# Swapping side chains on a nanobody against ThiS

The surface this nanobody covers runs from the strands of a small protein, across its loops and onto a helix, mixing hydrophobic side chains with charged ones. The protein is ThiS, a sulfur carrier from Planctomycetaceae. Every structure and binding outcome here comes from computation, with nothing measured in the lab.

The target: MAELNAQQSPGEIVVTINSQERSLPVEMNLTQLIELLKLEPRYLAIELNGQVISRKLHATTRLTEGDVLEVVTLVGGG

The starting nanobody: QVQLVESGGGLVQPGGSLRLSCAASGFTISDALNSWVRQAPGEGFEWVSSITSDGTRYDGDSAKGRFTTSRDDAKNTLYLQMSNLQPEDTGVYYCATLKPTGFLDFTASWGQGTQVTVSS

The predicted pose of the binder on its target:
């Protein structure tokens, strides 16, 4: 729940991650998000606005207001 | 309640240095992703730098080579050491934290900001 957003919302954007709204700092990239969520990049796929973003692009793909992400955990992959 | 209080801002001349502090309470900063974000007058917000819970640092282009983010876990405080400040660095500097609260879940918190003014 993004309670701080109502009091003071400096430099944040709202995105949807797996159907839940989240508030993030501006210019957060996918690498930072994966590390925040304690995920292993080798075992997941990221869809951003309906498009799969390859792992090599995570560090250069920044989130913007209204982005929709799906984080899909890959079972048994490496 | 989570609180973040920035301090250390002020007026400096071009080329000068400042150390900003962000004192955290209500959570342990080493459990979160902590960031510095700034806003210049009449401008949008710009990400400055971040430090993850494991201590990995990510710097924005404006920060590389001049600003260093650090964390003192004993004091529960985030720092931004700024050097070689220029007029374009003028703005309000905020600390922000993202604390994980479950699988794919986290809570965001922001401080009130501290003013940095670089002027001759």
């Amino acid at each position: 729940m993004a309670e701080l957003n109502a009091q003071q919302s400096p430099g944040e954007i709202v995105v949807t991650i797996n159907s839940q709204e989240r508030s993030l700092p501006v210019e957060m990239n996918l690498t930072q998000l994966i590390e925040l969520l304690k995920l292993e990049p080798r075992y997941l796929a990221i869809e951003l606005n309906g498009q799969v973003i390859s792992r090599k692009l995570h560090a250069t793909t920044r989130l913007t207001e209204g982005d929709v992400l799906e984080v899909v955990t890959l079972v048994g992959g490496g | 309640q989570v609180q973040l209080v920035e301090s250390g801002g002020g007026l400096v001349q071009p080329g000068g240095s400042l150390r900003l502090s962000c004192a955290a309470s209500g959570f342990t900063i080493s459990d979160a992703l902590n960031s510095w974000v700034r806003q210049a007058p009449g401008e949008g917000f710009e990400w400055v730098s971040s430090i993850t819970s494991d201590g990995t640092r990510y710097d924005g282009d404006s920060a590389k080579g001049r600003f260093t983010t650090s964390r003192d876990d004993a004091k529960n405080t985030l720092y931004l050491q700024m050097s070689n400040l220029q007029p374009e660095d003028t703005g309000v500097y905020y600390c922000a934290t993202l604390k994980p609260t479950g699988f794919l879940d986290f809570t965001a918190s922001w401080g009130q900001g501290t003013q940095v003014t670089v002027s001759s």

Numbering runs sequentially along each chain, without an antibody scheme. The target's helix presents T31, Q32, E35, L36 and L37, while its strands contribute E12, I17, R22 through P25, V71 and T73. Loop residues such as N18, M28 and K38 complete the site.

Each mutant is built on the baseline, the best design so far, and compared with it. Swaps are always in the binder.

## L98Q/D105T

L98Q/D105T is predicted to underperform the baseline. In the binder's CDR3, L98 rests on the target's P25, M28 and L36, and D105 forms a salt bridge with target R22. The mutant cannot be placed reliably on the target. Either a polar amide on a greasy patch or the missing charge could be responsible.

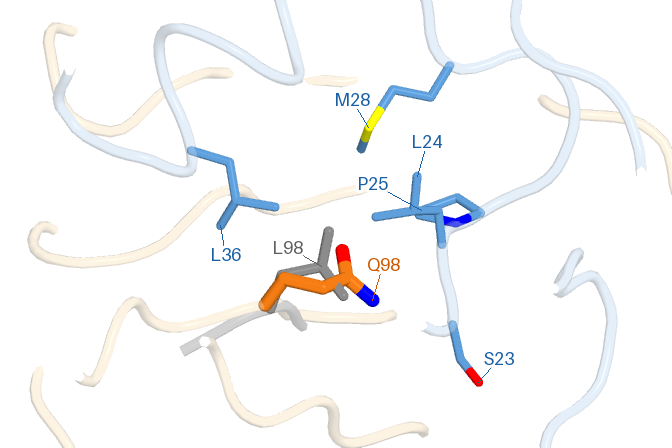
L98Q beside target L24, P25, M28 and L36, with the old side chain gray, the new one orange and the target's residues blue. Dashes in these pictures mark polar contacts in a single prediction; the text counts only contacts that most of the models share.

## L33F

L33F appears to boost predicted binding greatly. This CDR1 position touches target M28, Q32 and L36 both before and after, so the larger ring probably fills the same space more completely. Nearby, binder W47 gains a backbone hydrogen bond to target E27, and binder L98 trades M28 for L24. F33 joins the baseline.

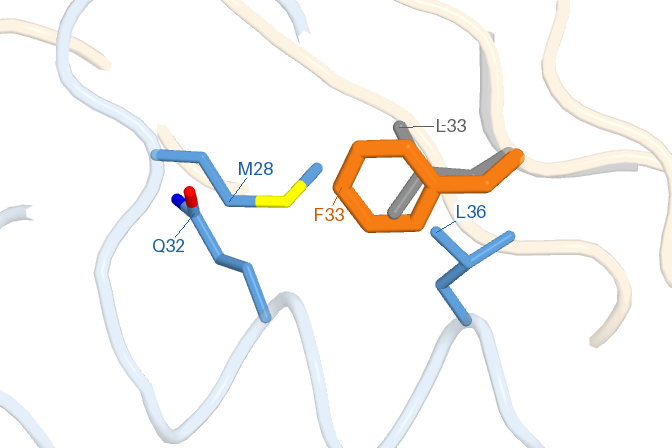
L33F with target M28, Q32 and L36.

## Y58M/F106Y

Y58M/F106Y is predicted to be detrimental to binding. In CDR2, Y58 lies against target T31, Q32 and E35 and hydrogen-bonds to E35, whereas methionine reaches only Q32. In CDR3, Y106 keeps the phenylalanine's contacts with target R22, L24, L36 and L37 and adds a hydrogen bond to the S23 backbone. The lost helix contacts look the likelier cause, though the pair cannot settle that.

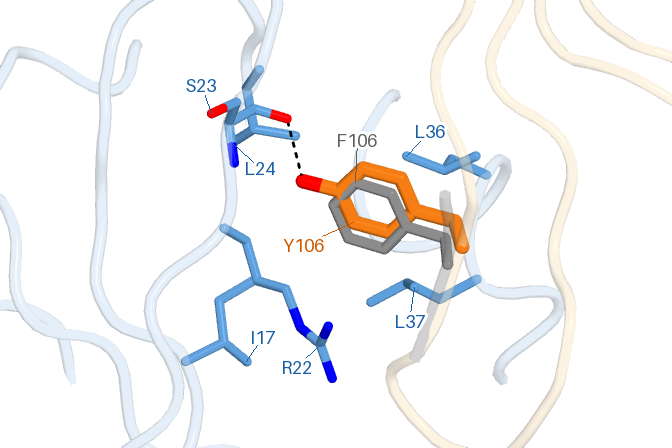
F106Y among target I17, R22, S23, L24, L36 and L37.

## S35F

With S35F installed, the nanobody is expected to be a far inferior binder. The CDR1 serine touches target P25, and the ring extends to M28 as well. However, binder F33 loses M28, T52 loses E35 and L98 loses L24. Despite new hydrogen bonds elsewhere, the bulk seems to displace useful neighbors.

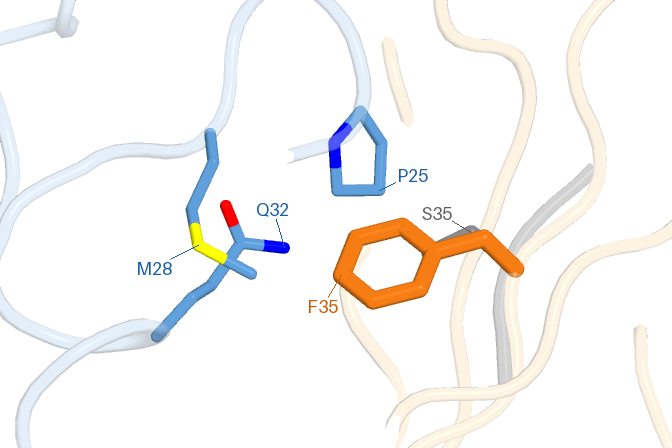
S35F near target P25, M28 and Q32.

## L104G

I'd call L104G a heavy loser for predicted binding. This CDR3 leucine sits against target N18 and V71, and with glycine no dependable binding arrangement emerges. Glycine removes the hydrophobic side chain and loosens the backbone, and either effect could unseat the loop.

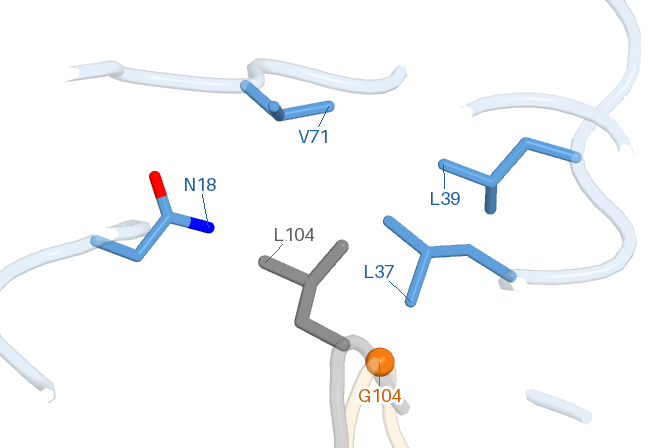
L104G with target N18, L37, L39 and V71.

## T52S/A108L

T52S/A108L is predicted to outperform the baseline. Position 52 in CDR2 touches target E35 with either side chain. In CDR3, A108 only grazes target S23, while leucine spreads across E12, S23, L24 and P25. Binder F33 also picks up E35, and F106 picks up I17. The added coverage at 108 is a plausible explanation, but neither swap is tested alone. Both are carried forward.

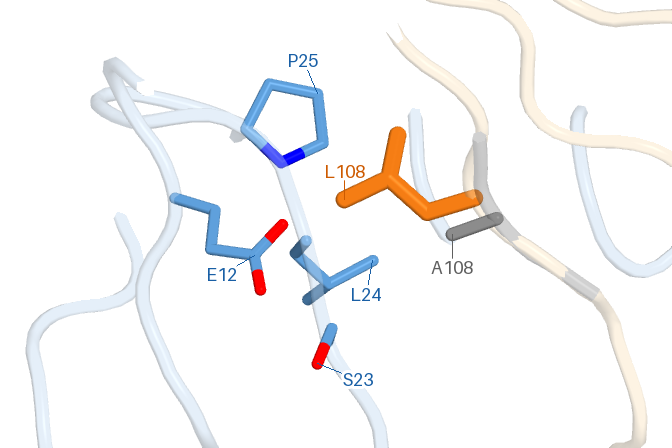
A108L against target E12, S23, L24 and P25.

## S52N/F106L

S52N/F106L appears to compromise modelled binding severely. N52 makes a hydrogen bond to target E35, which the serine simply touches. Meanwhile, F106 spans target I17, R22, L24, L36 and L37, and leucine retains only L36 and L37. Losing that bridge from strands to helix may matter most, although binder W47 also gives up its backbone bond to E27.

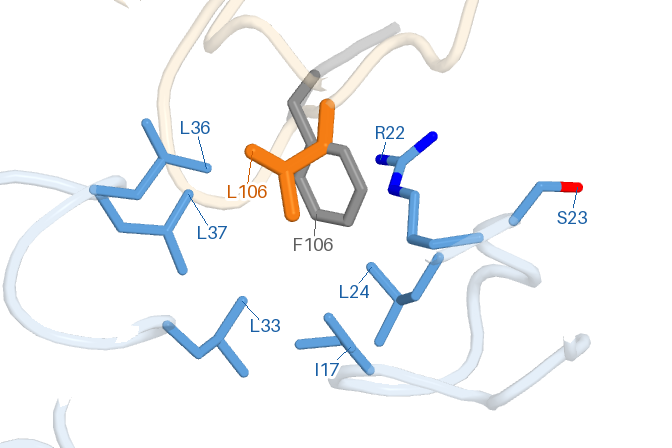
F106L among target I17, R22, L24, L36 and L37.

## F106Y

On its own, F106Y is predicted to be roughly neutral. Tyrosine keeps target R22, L24, L36 and L37, trades I17 for S23 and hydrogen-bonds to the S23 backbone. Binder L98 slips off L24 and M28, perhaps cancelling the gain. This casts more suspicion on Y58M in the earlier pair, although the baseline has since changed. F106 stays.

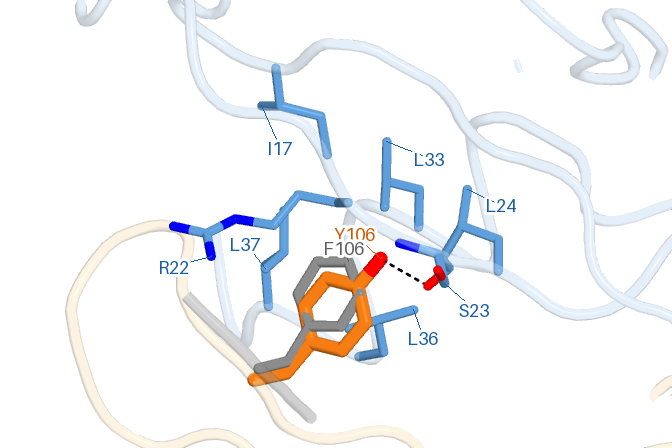
F106Y with target I17, R22, S23, L24, L36 and L37.

## L98R/F106W

With L98R/F106W in place, the nanobody is expected to bind far more weakly. L98 covers target L24, P25, M28 and L36, sharing L24 and L36 with F106. The mutant has no trustworthy placement, so its contacts are unknown. Arginine would bring a charge into this hydrophobic cluster, and tryptophan might crowd it.

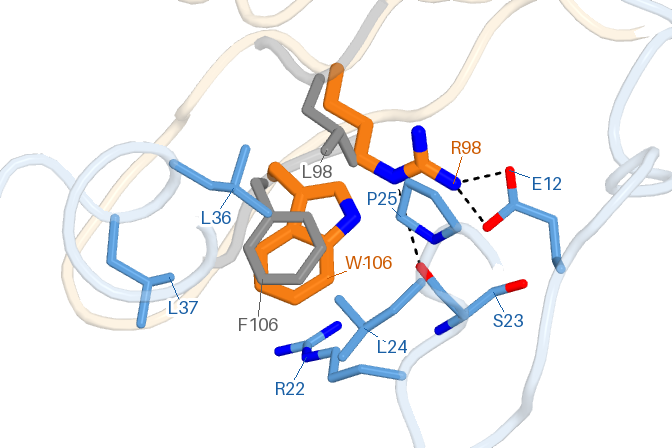
L98R/F106W near target R22, L24, P25, L36 and L37.

## L98Y/F106I

L98Y/F106I comes out a clear loser, with far poorer predicted binding. The same cluster around target L24 and L36 now gets a ring at 98 and a branched chain at 106, and again the complex is too uncertain to read. Shape probably matters here along with hydrophobicity, but the two swaps cannot be separated.

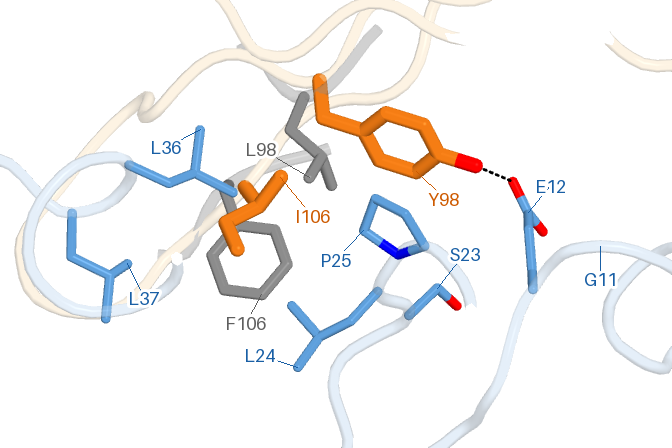
L98Y/F106I near target L24, P25, L36 and L37.

## L98V

L98V is predicted to fall far short of the baseline. Valine holds on to target P25 and L36 but no longer reaches L24 or M28. Binder F33 loses E35, and W47 loses its backbone bond to E27. Since this swap stands alone and remains hydrophobic, it suggests that leucine's length and shape are important.

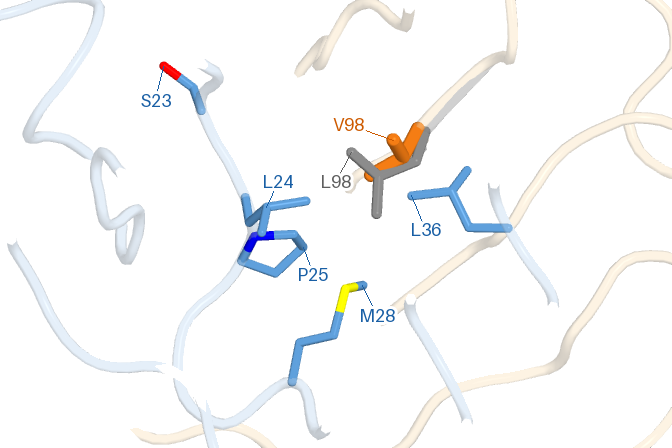
L98V with target L24, P25, M28 and L36.

## L104K

L104K appears to weaken predicted binding. Leucine contacts target N18 and V71 while its backbone hydrogen-bonds to R22. Lysine abandons all of these for L39, and binder D105 no longer nestles against R22. Taken with the glycine result, this suggests that a hydrophobic side chain anchors this part of CDR3.

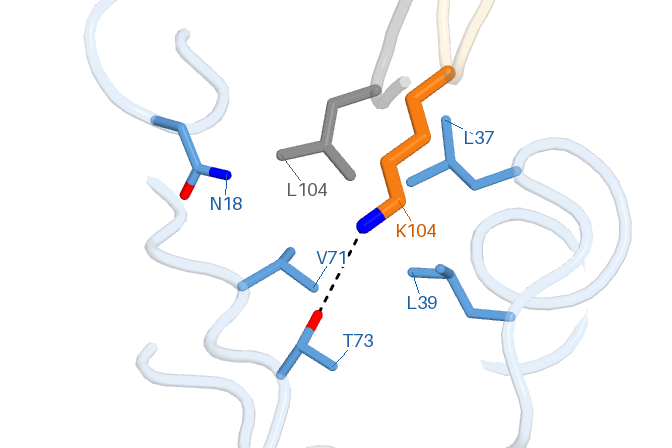
L104K near target N18, L37, L39, V71 and T73.

## Y58W/L108D

Applied to this binder, Y58W/L108D is predicted to be harmful. Y58 touches only target Q32 in this baseline, and tryptophan adds E35. Aspartate at 108 gives up leucine's spread over target E12, S23, L24 and P25 and puts a negative charge close to E12. Repulsion and lost packing are reasonable suspects, while the tryptophan's own effect remains unknown.

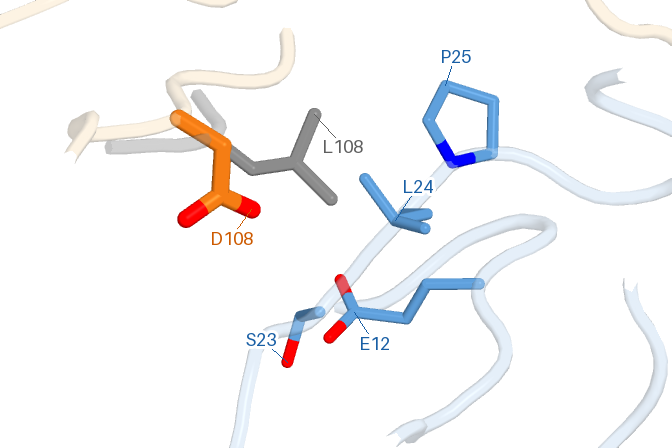
L108D beside target E12, S23, L24 and P25.

## P100L

With P100L installed, the nanobody is expected to be a superior binder. The CDR3 proline touches target L36, whereas leucine lies against L37 and K38, and binder L104 gains L37 too. The swap seems to extend hydrophobic coverage to the end of the helix, and removing proline may also let the loop settle. L100 joins the baseline.

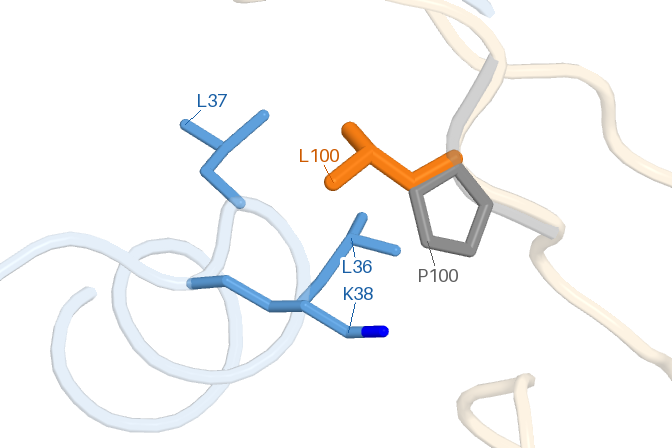
P100L with target L36, L37 and K38.

## F33S/S52D

I'd count F33S/S52D as a loss for predicted binding. F33 covers target M28, Q32, E35 and L36, while serine only brushes L36. At 52, aspartate replaces a neutral contact with a negative charge near target E35. Either could hurt, and a new hydrogen bond from binder S53 to target K38 apparently does not compensate.

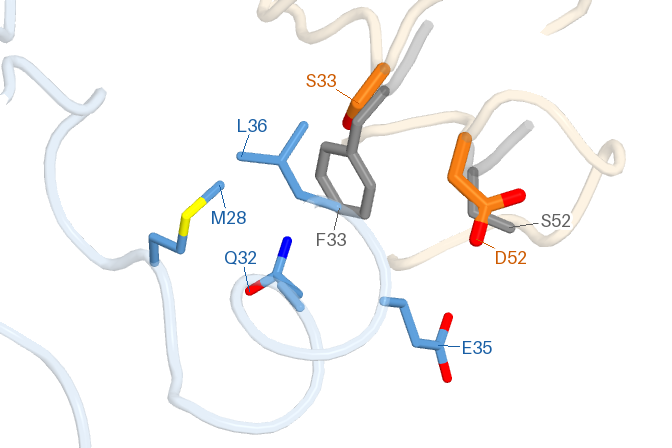
F33S/S52D near target M28, Q32, E35 and L36.

## F33L/L108V

F33L/L108V is predicted to trail the baseline. Leucine at 33 keeps target Q32 and L36 but loses M28 and E35. Valine at 108 scarcely reaches E12 and S23 and leaves L24 and P25 altogether. Both swaps shrink a hydrophobic side chain, and the result agrees with the earlier preference for F33 without revealing which costs more.

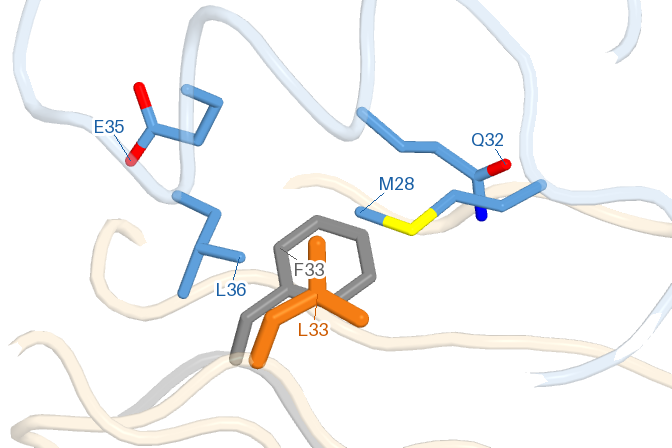
F33L with target M28, Q32, E35 and L36.

## S35V/F106L

S35V/F106L appears to damage modelled binding badly. Valine firms up the serine's faint contact with target P25, but L106 again keeps only L36 and L37, losing I17, R22 and L24. Binder W47 shifts and loses its backbone bond to E27. Both mutants containing F106L fare very poorly, which implicates that swap without clearing V35.

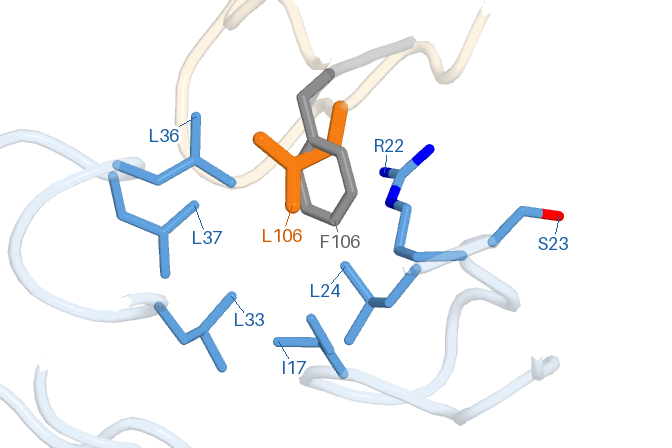
F106L beside target I17, R22, L24, L36 and L37.

## Y58F

Y58F is predicted to be about neutral for binding. Y58 now rests on target T31 and Q32, and phenylalanine keeps both and adds E35. Binder S52 loses E35, and W47 loses V26. The hydroxyl seems dispensable in this setting, and with no clear gain, Y58 stays.

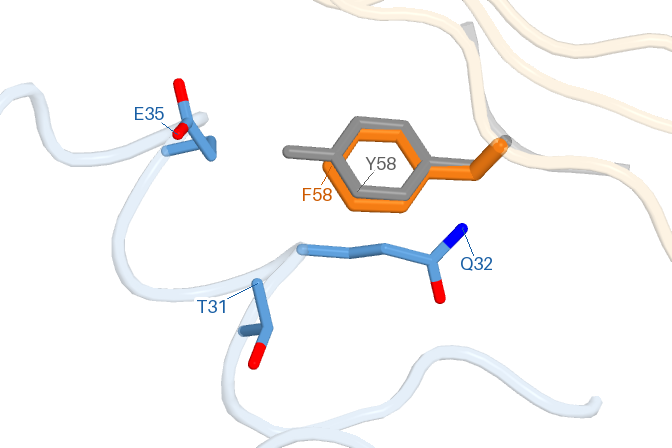
Y58F against target T31, Q32 and E35.

## The resulting design

The best design carries L33F/T52S/P100L/A108L. It is predicted to bind far better than the starting nanobody, and its interface is modelled with confidence.

Its sequence: QVQLVESGGGLVQPGGSLRLSCAASGFTISDAFNSWVRQAPGEGFEWVSSISSDGTRYDGDSAKGRFTTSRDDAKNTLYLQMSNLQPEDTGVYYCATLKLTGFLDFTLSWGQGTQVTVSS

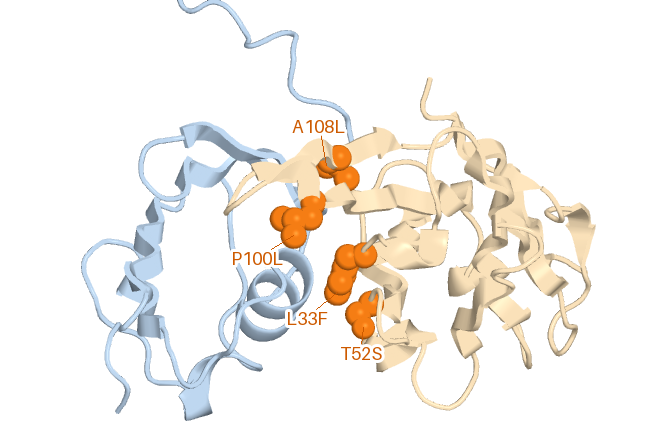
The whole final complex, with the target pale blue, the binder pale orange and the side chains that differ from the start as orange spheres.

## What ThiS wants from a binder

The predictions favor well-fitted hydrophobic side chains between the target's strands and helix. At the center, binder L98 covers target L24, P25, M28 and L36, where even valine falls short. Position 106 appears to need a ring, phenylalanine or tyrosine, linking R22 and L24 to L36 and L37.

Around that center, the models prefer binder F33 over target M28, Q32 and L36, L100 against L37 and K38, and L104 against N18 and V71. Binder L108 across E12 through P25 also looks useful, though it is only ever changed alongside another swap. Tyrosine and phenylalanine serve about equally at 58. The final model also retains binder D105's salt bridge to R22 and the hydrogen bonds from framework W47 to E27 and W110 to E12, none of them tested in isolation.

The predictions argue against a bulky ring at binder position 35, glycine or lysine at 104, and shrinking the side chains at 33, 98 or 106. More tentatively, they discourage polar residues at 98 and new acidic residues facing target E12 or E35. Extra hydrogen bonds appear in several mutants with poorer predicted binding, so they seem a weak substitute for keeping the hydrophobic surface covered.